User: The target is a DUF1617 family protein from Bacillaceae, possibly a single domain of it: MNVSIKHAYLGQVTSLLFDLALKGKESRHRTRFIKLLTERSQDVEEQRKALAEEHAEKDSDGKPAVENEKYVIVDQQAFHDDYEELLNESFVIDGGDHQEMLKTIKRVLDECDKNFSGQEAVVYDYICEQFEGGDE

The starting binder is a nanobody, numbered sequentially along its chain: QVQLQESGGGLVQPGGSLRLSCAASGSDFLIARMGWYRQAPGKQREQVATIVDGDFKKYADSVKGRFTISRDNAKNTVYLQMNSLKPEDTAVYYCNAIYFDKDDDLRESWGQGTQVTVSS

Where do they meet?

Model: The nanobody's CDR loops lie against a mostly helical surface, including the target's Gly11 to Asp19 and Thr31 to Glu45. All structures and changes in binding here are computed, not measured. Each mutant is compared with the reference, the best design so far.

User: The binder's Val52, in CDR2, touches the target's Gly11 and Thr14. Imagine a version differing only by Val52Ile. How would its affinity compare?

Model: Predicted affinity is comparable, so the reference stays. Isoleucine keeps both contacts and reaches the target's Ser15, but the extra carbon apparently adds little.

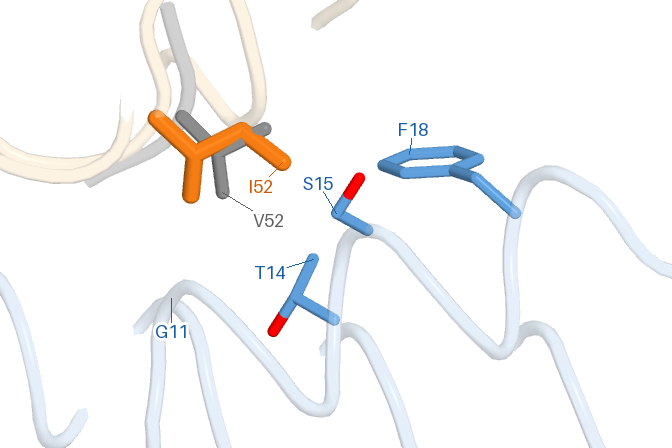
Val52Ile near the target's Gly11, Thr14, Ser15 and Phe18, with the old side chain gray, the new one orange and target residues blue. Dashes in these pictures mark polar contacts in a single prediction; only those that persist from model to model count as bonds in the text.

User: Gly54, in CDR2, has no steady target contact. Is Gly54Val neutral for binding?

Model: No, it is predicted to be beneficial, and becomes the reference. Valine only grazes the target's Glu45, Arg48 and Tyr83. However, the binder's Asp53 gains a hydrogen bond to the target's Gly11 backbone, and Asp55 gains one to Tyr83, while Lys58 loses its salt bridges. Replacing flexible glycine may settle the loop into a better position.

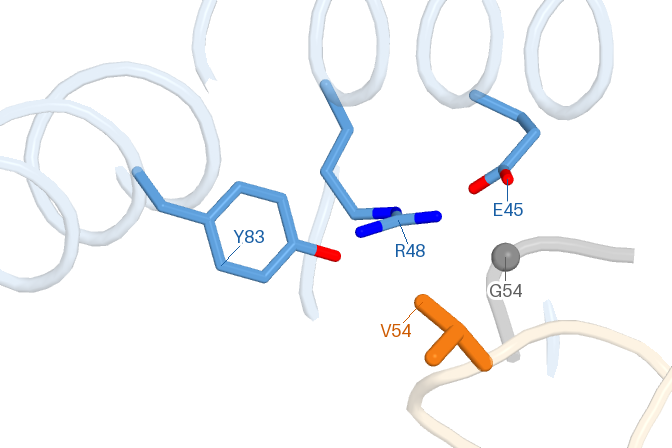
Gly54Val near the target's Glu45, Arg48 and Tyr83, with the old binder laid onto the new pose.

User: Phe56, in CDR2, rests against the target's Gly11, Gln12 and Ser15. Would Phe56Leu make the binder bind any differently?

Model: Yes, far more weakly in the prediction, so phenylalanine stays. Leucine misses the target's Ser15, and the binder's Asp53 and Asp55 lose contacts, though Lys58 gains some. A broad ring probably covers the helix around the target's small Gly11 better than a branched chain does.

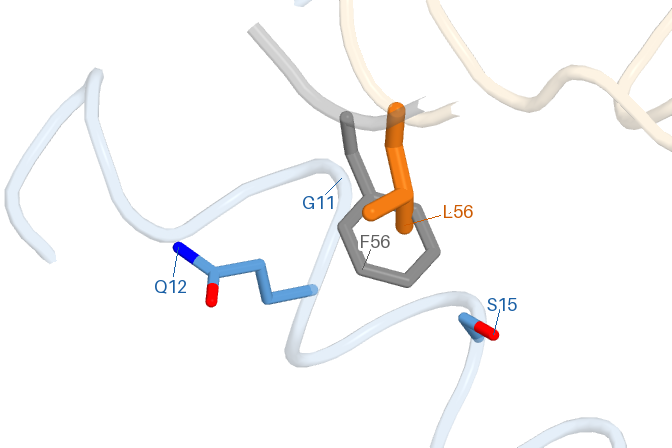
Phe56Leu beside the target's Gly11, Gln12 and Ser15.

User: Asp55, in CDR2, hydrogen-bonds to the target's Tyr83 and touches Leu87. Phe100, in CDR3, lies against the target's Thr31, Ile34, Lys35 and Thr38. How would Asp55Phe+Phe100Ser compare?

Model: Its predicted affinity is much lower, and neither mutation is kept. Phe55 meets the target's Ala8 and Leu87 but loses the hydrogen bond, while Ser100 only brushes Lys35. Losing the ring at 100 plausibly costs much nonpolar contact, but the two effects cannot be separated.

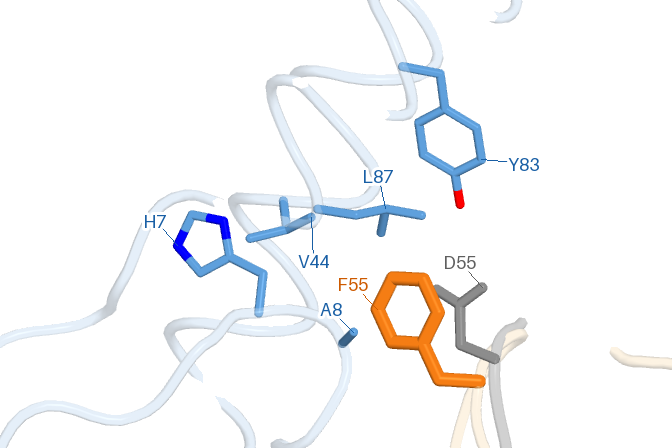
Asp55Phe among the target's His7, Ala8, Val44, Tyr83 and Leu87.

User: Leu106, in CDR3, contacts the target's Phe18 and Thr31. Is Leu106Gln a neutral change?

Model: No, it is predicted to be detrimental, so leucine stays. Glutamine makes only faint contact with either residue. Its polar amide is probably a poor partner for the target's aromatic ring.

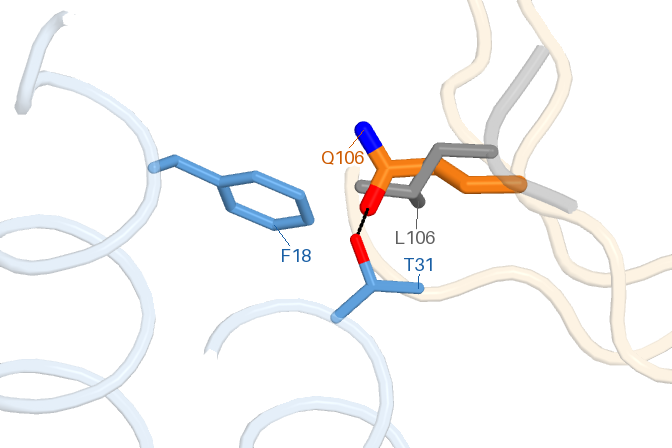
Leu106Gln beside the target's Phe18 and Thr31.

User: Asp53, in CDR2, hydrogen-bonds to the target's Gly11 backbone. Would Asp53Gln change binding?

Model: Essentially not, by the prediction, and the reference stays. Glutamine keeps that bond, adds one to the target's Thr14, and reaches Leu10, Thr38 and Ser41. The binder's Lys58 regains its salt bridges, but Asp55 loses the target's Tyr83 and Leu87, so gains and losses may cancel.

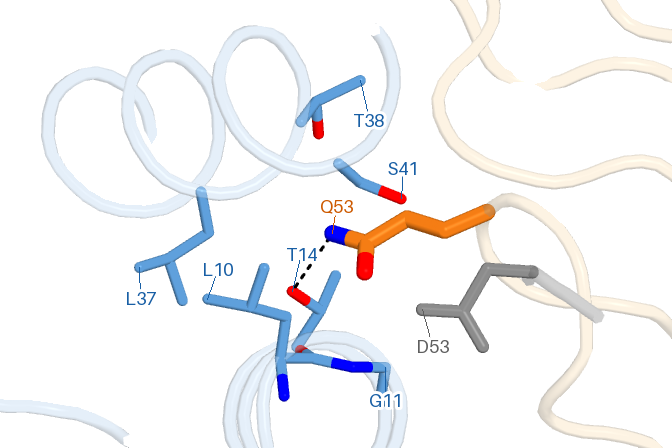
Asp53Gln among the target's Leu10, Gly11, Thr14, Thr38 and Ser41.

User: Imagine Leu106His, replacing the leucine against the target's Phe18 and Thr31. How would affinity compare?

Model: It is predicted to be much lower, so leucine remains. Histidine still touches both residues. The binder gains salt bridges elsewhere, while its Phe100 loses the target's Thr38. These contacts hardly explain so large a drop, though a rigid, polar ring may fit poorly here.

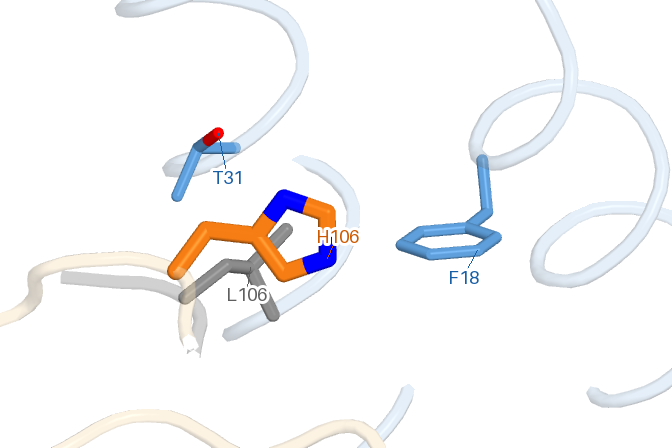
Leu106His beside the target's Phe18 and Thr31.

User: Ile98, in CDR3, also touches the target's Phe18. Is Ile98Leu neutral?

Model: Yes, it is predicted to be neutral, and isoleucine is retained. Leucine keeps the contact, although the binder's Phe100 loses the target's Thr38. Either nonpolar shape seems to serve.

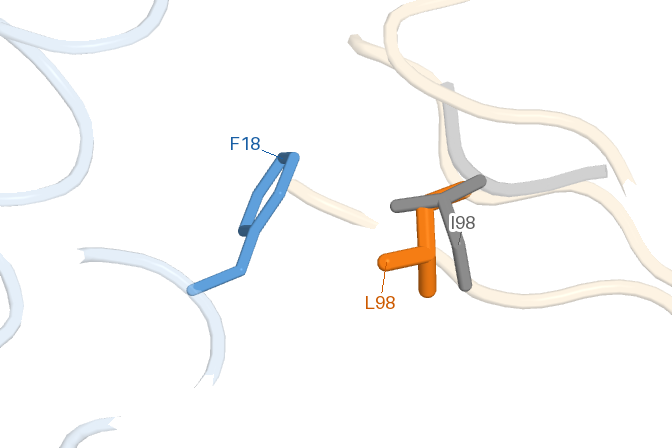
Ile98Leu beside the target's Phe18.

User: Asp55 still hydrogen-bonds to the target's Tyr83 and touches Leu87. Would Asp55Ser bind any differently?

Model: Yes, it is predicted to bind more strongly, and becomes the reference. Serine gives up those contacts and hydrogen-bonds to the backbone of the target's Gly11 and Gln12. The binder's Asp53 also gains a bond to the target's Ser41. A small, uncharged hydroxyl probably fits closer to this helix than a carboxylate can.

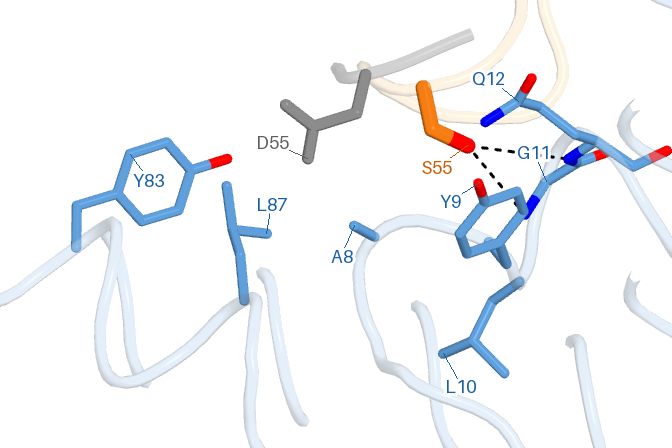
Asp55Ser near the target's Gly11, Gln12, Tyr83 and Leu87.

User: Asp53 now hydrogen-bonds to the target's Gly11 backbone and Ser41. How would Asp53Gln compare on this reference?

Model: Predicted affinity is lower, so aspartate stays. Glutamine bonds to the target's Gly11, Thr14, Thr38 and Ser41, but the pose shifts. The binder's Ser55 loses both backbone bonds, and its Ala32 leaves the target's Phe18. Accommodating the longer side chain may cost more than its new bonds return.

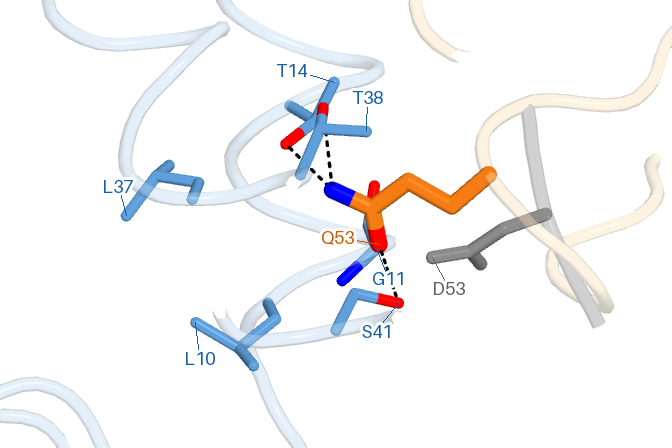
Asp53Gln near the target's Gly11, Thr14, Thr38 and Ser41, with the old binder laid onto the new pose.

User: Is Leu106Val, at the contact with the target's Phe18 and Thr31, neutral?

Model: No, it is predicted to be detrimental, and is not kept. Valine touches both residues, so the contacts alone don't explain the loss. Being shorter, it may fill the space less completely.

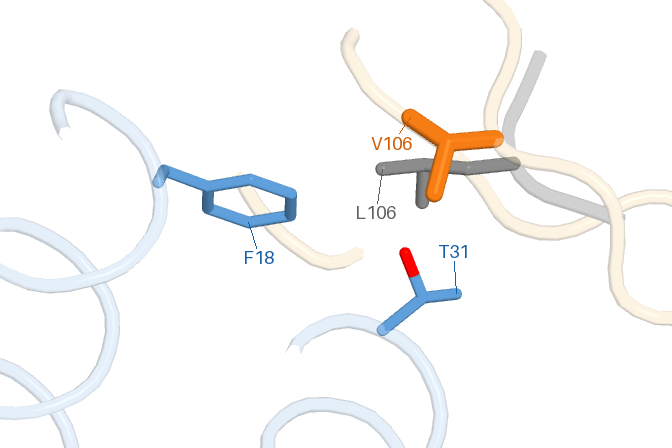
Leu106Val beside the target's Phe18 and Thr31.

User: Ala32, in CDR1, touches the target's Phe18, while Asp53 bonds to the target's Gly11 and Ser41. Would Ala32Pro+Asp53Gln bind any differently?

Model: Yes, more strongly in the prediction, and both mutations enter the reference. Pro32 contacts the target's Phe18 and Thr38. Gln53 hydrogen-bonds to the target's Thr14 and Thr38 and lies against Gly11 and Ser41, though the binder's Ser55 again loses its backbone bonds. Since Asp53Gln alone is unfavorable on the same reference, proline makes the difference, perhaps by stiffening CDR1 and holding the contact with Phe18. Whether it would help alone is unknown.

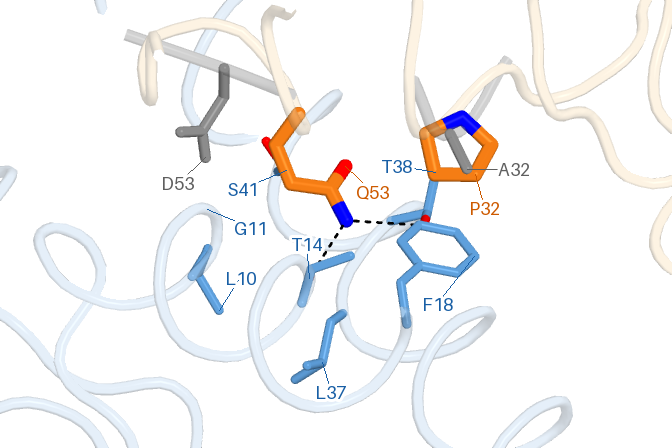
Ala32Pro+Asp53Gln near the target's Gly11, Thr14, Phe18, Thr38 and Ser41.

User: Val52 now touches the target's Gly11, Thr14 and Ser15, and Phe56 covers the target's Gly11, Gln12 and Ser15. How would Val52Ile+Phe56Ser compare?

Model: Predicted affinity is lower, and neither is kept. Ile52 extends to the target's Phe18, but Ser56 misses Ser15, and the binder's Gln53 loses the target's Gly11 and Thr14. The missing ring is the likelier cause, given the earlier single mutants at these positions, but this pair doesn't isolate it.

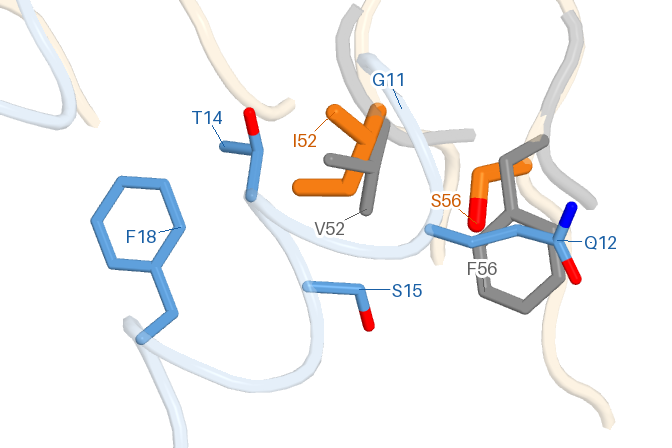
Val52Ile+Phe56Ser near the target's Gly11, Gln12, Thr14, Ser15 and Phe18.

User: Leu106 still lies against the target's Phe18 and Thr31. Is Leu106Gly neutral?

Model: No, the prediction is detrimental, so leucine stays. Glycine loses the target's Phe18 and scarcely reaches Thr31, probably leaving a nonpolar patch uncovered.

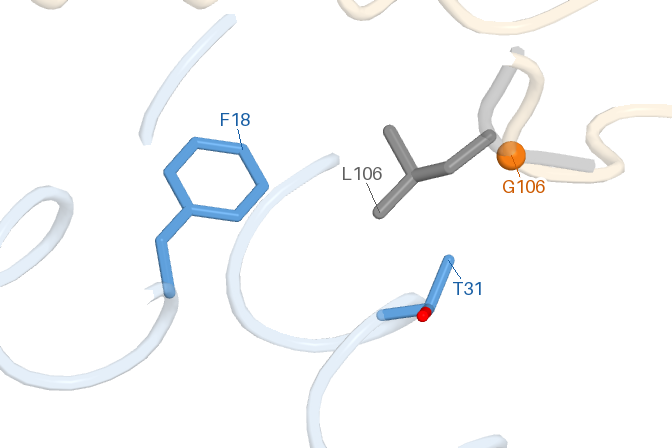
Leu106Gly beside the target's Phe18 and Thr31.

User: Arg33, in CDR1, only skims the target's Phe18. Would Arg33Gln bind any differently?

Model: No, predicted binding is essentially unchanged, and the reference stays. Glutamine skims the same ring, and the binder's Lys58 loses its salt bridge to the target's Glu120. Neither that bridge nor the arginine's charge seems to contribute much.

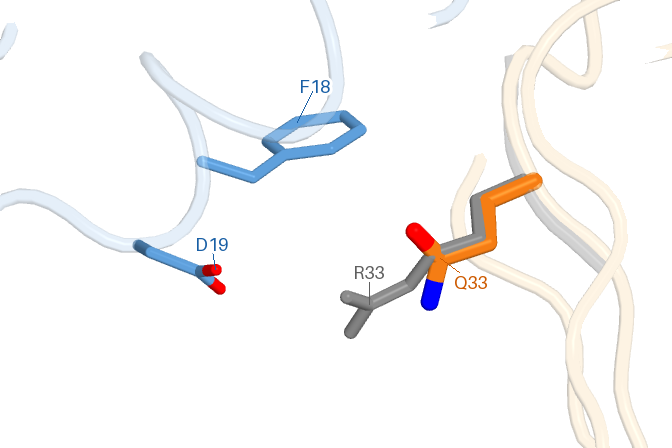
Arg33Gln near the target's Phe18 and Asp19.

User: Which design is best overall?

Model: The one carrying Ala32Pro+Asp53Gln+Gly54Val+Asp55Ser, which has a confidently modelled interface and is predicted to bind far better than the start: QVQLQESGGGLVQPGGSLRLSCAASGSDFLIPRMGWYRQAPGKQREQVATIVQVSFKKYADSVKGRFTISRDNAKNTVYLQMNSLKPEDTAVYYCNAIYFDKDDDLRESWGQGTQVTVSS

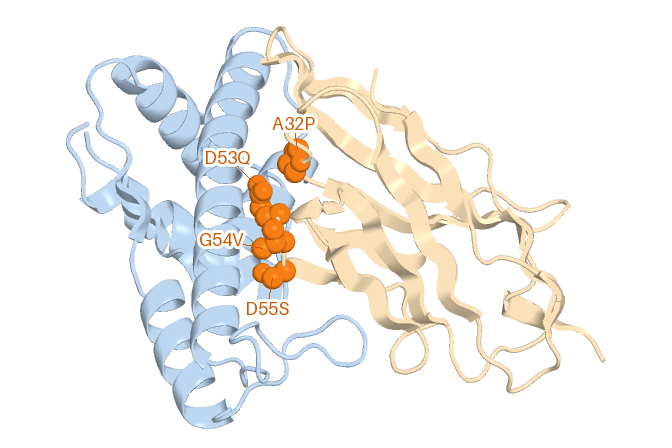
The final complex, with the target pale blue, the binder pale orange and side chains that differ from the start as orange spheres.

User: What does this target want from a binder?

Model: The predictions favor close, largely nonpolar cover of its helices. The binder's Phe56 supplies a ring over the target's Gly11, Gln12 and Ser15. The target's Phe18 is met by the binder's Pro32, Ile98 and Leu106, with leucine preferred at 106 over every smaller or more polar replacement tried. The binder's Phe100 and Leu30 cover the target's helix from Thr31 to Gln42, though neither is changed alone.

In CDR2, they favor valine over glycine at 54 and a small, uncharged serine at 55. Glutamine at 53, bonding to the target's Thr14 and Thr38, is favored only alongside Pro32. Positions 33, 52 and 98 tolerate the swaps tried.

The modelled interface also has salt bridges from the binder's Lys58 to the target's Asp19 and Glu120, and from the binder's Asp104 to the target's Lys35. Those from Lys58 come and go without tracking the outcome. The predictions argue against removing the aromatic rings, shrinking Leu106 or making it polar, and counting on extra hydrogen bonds or salt bridges to make up for a poorer fit.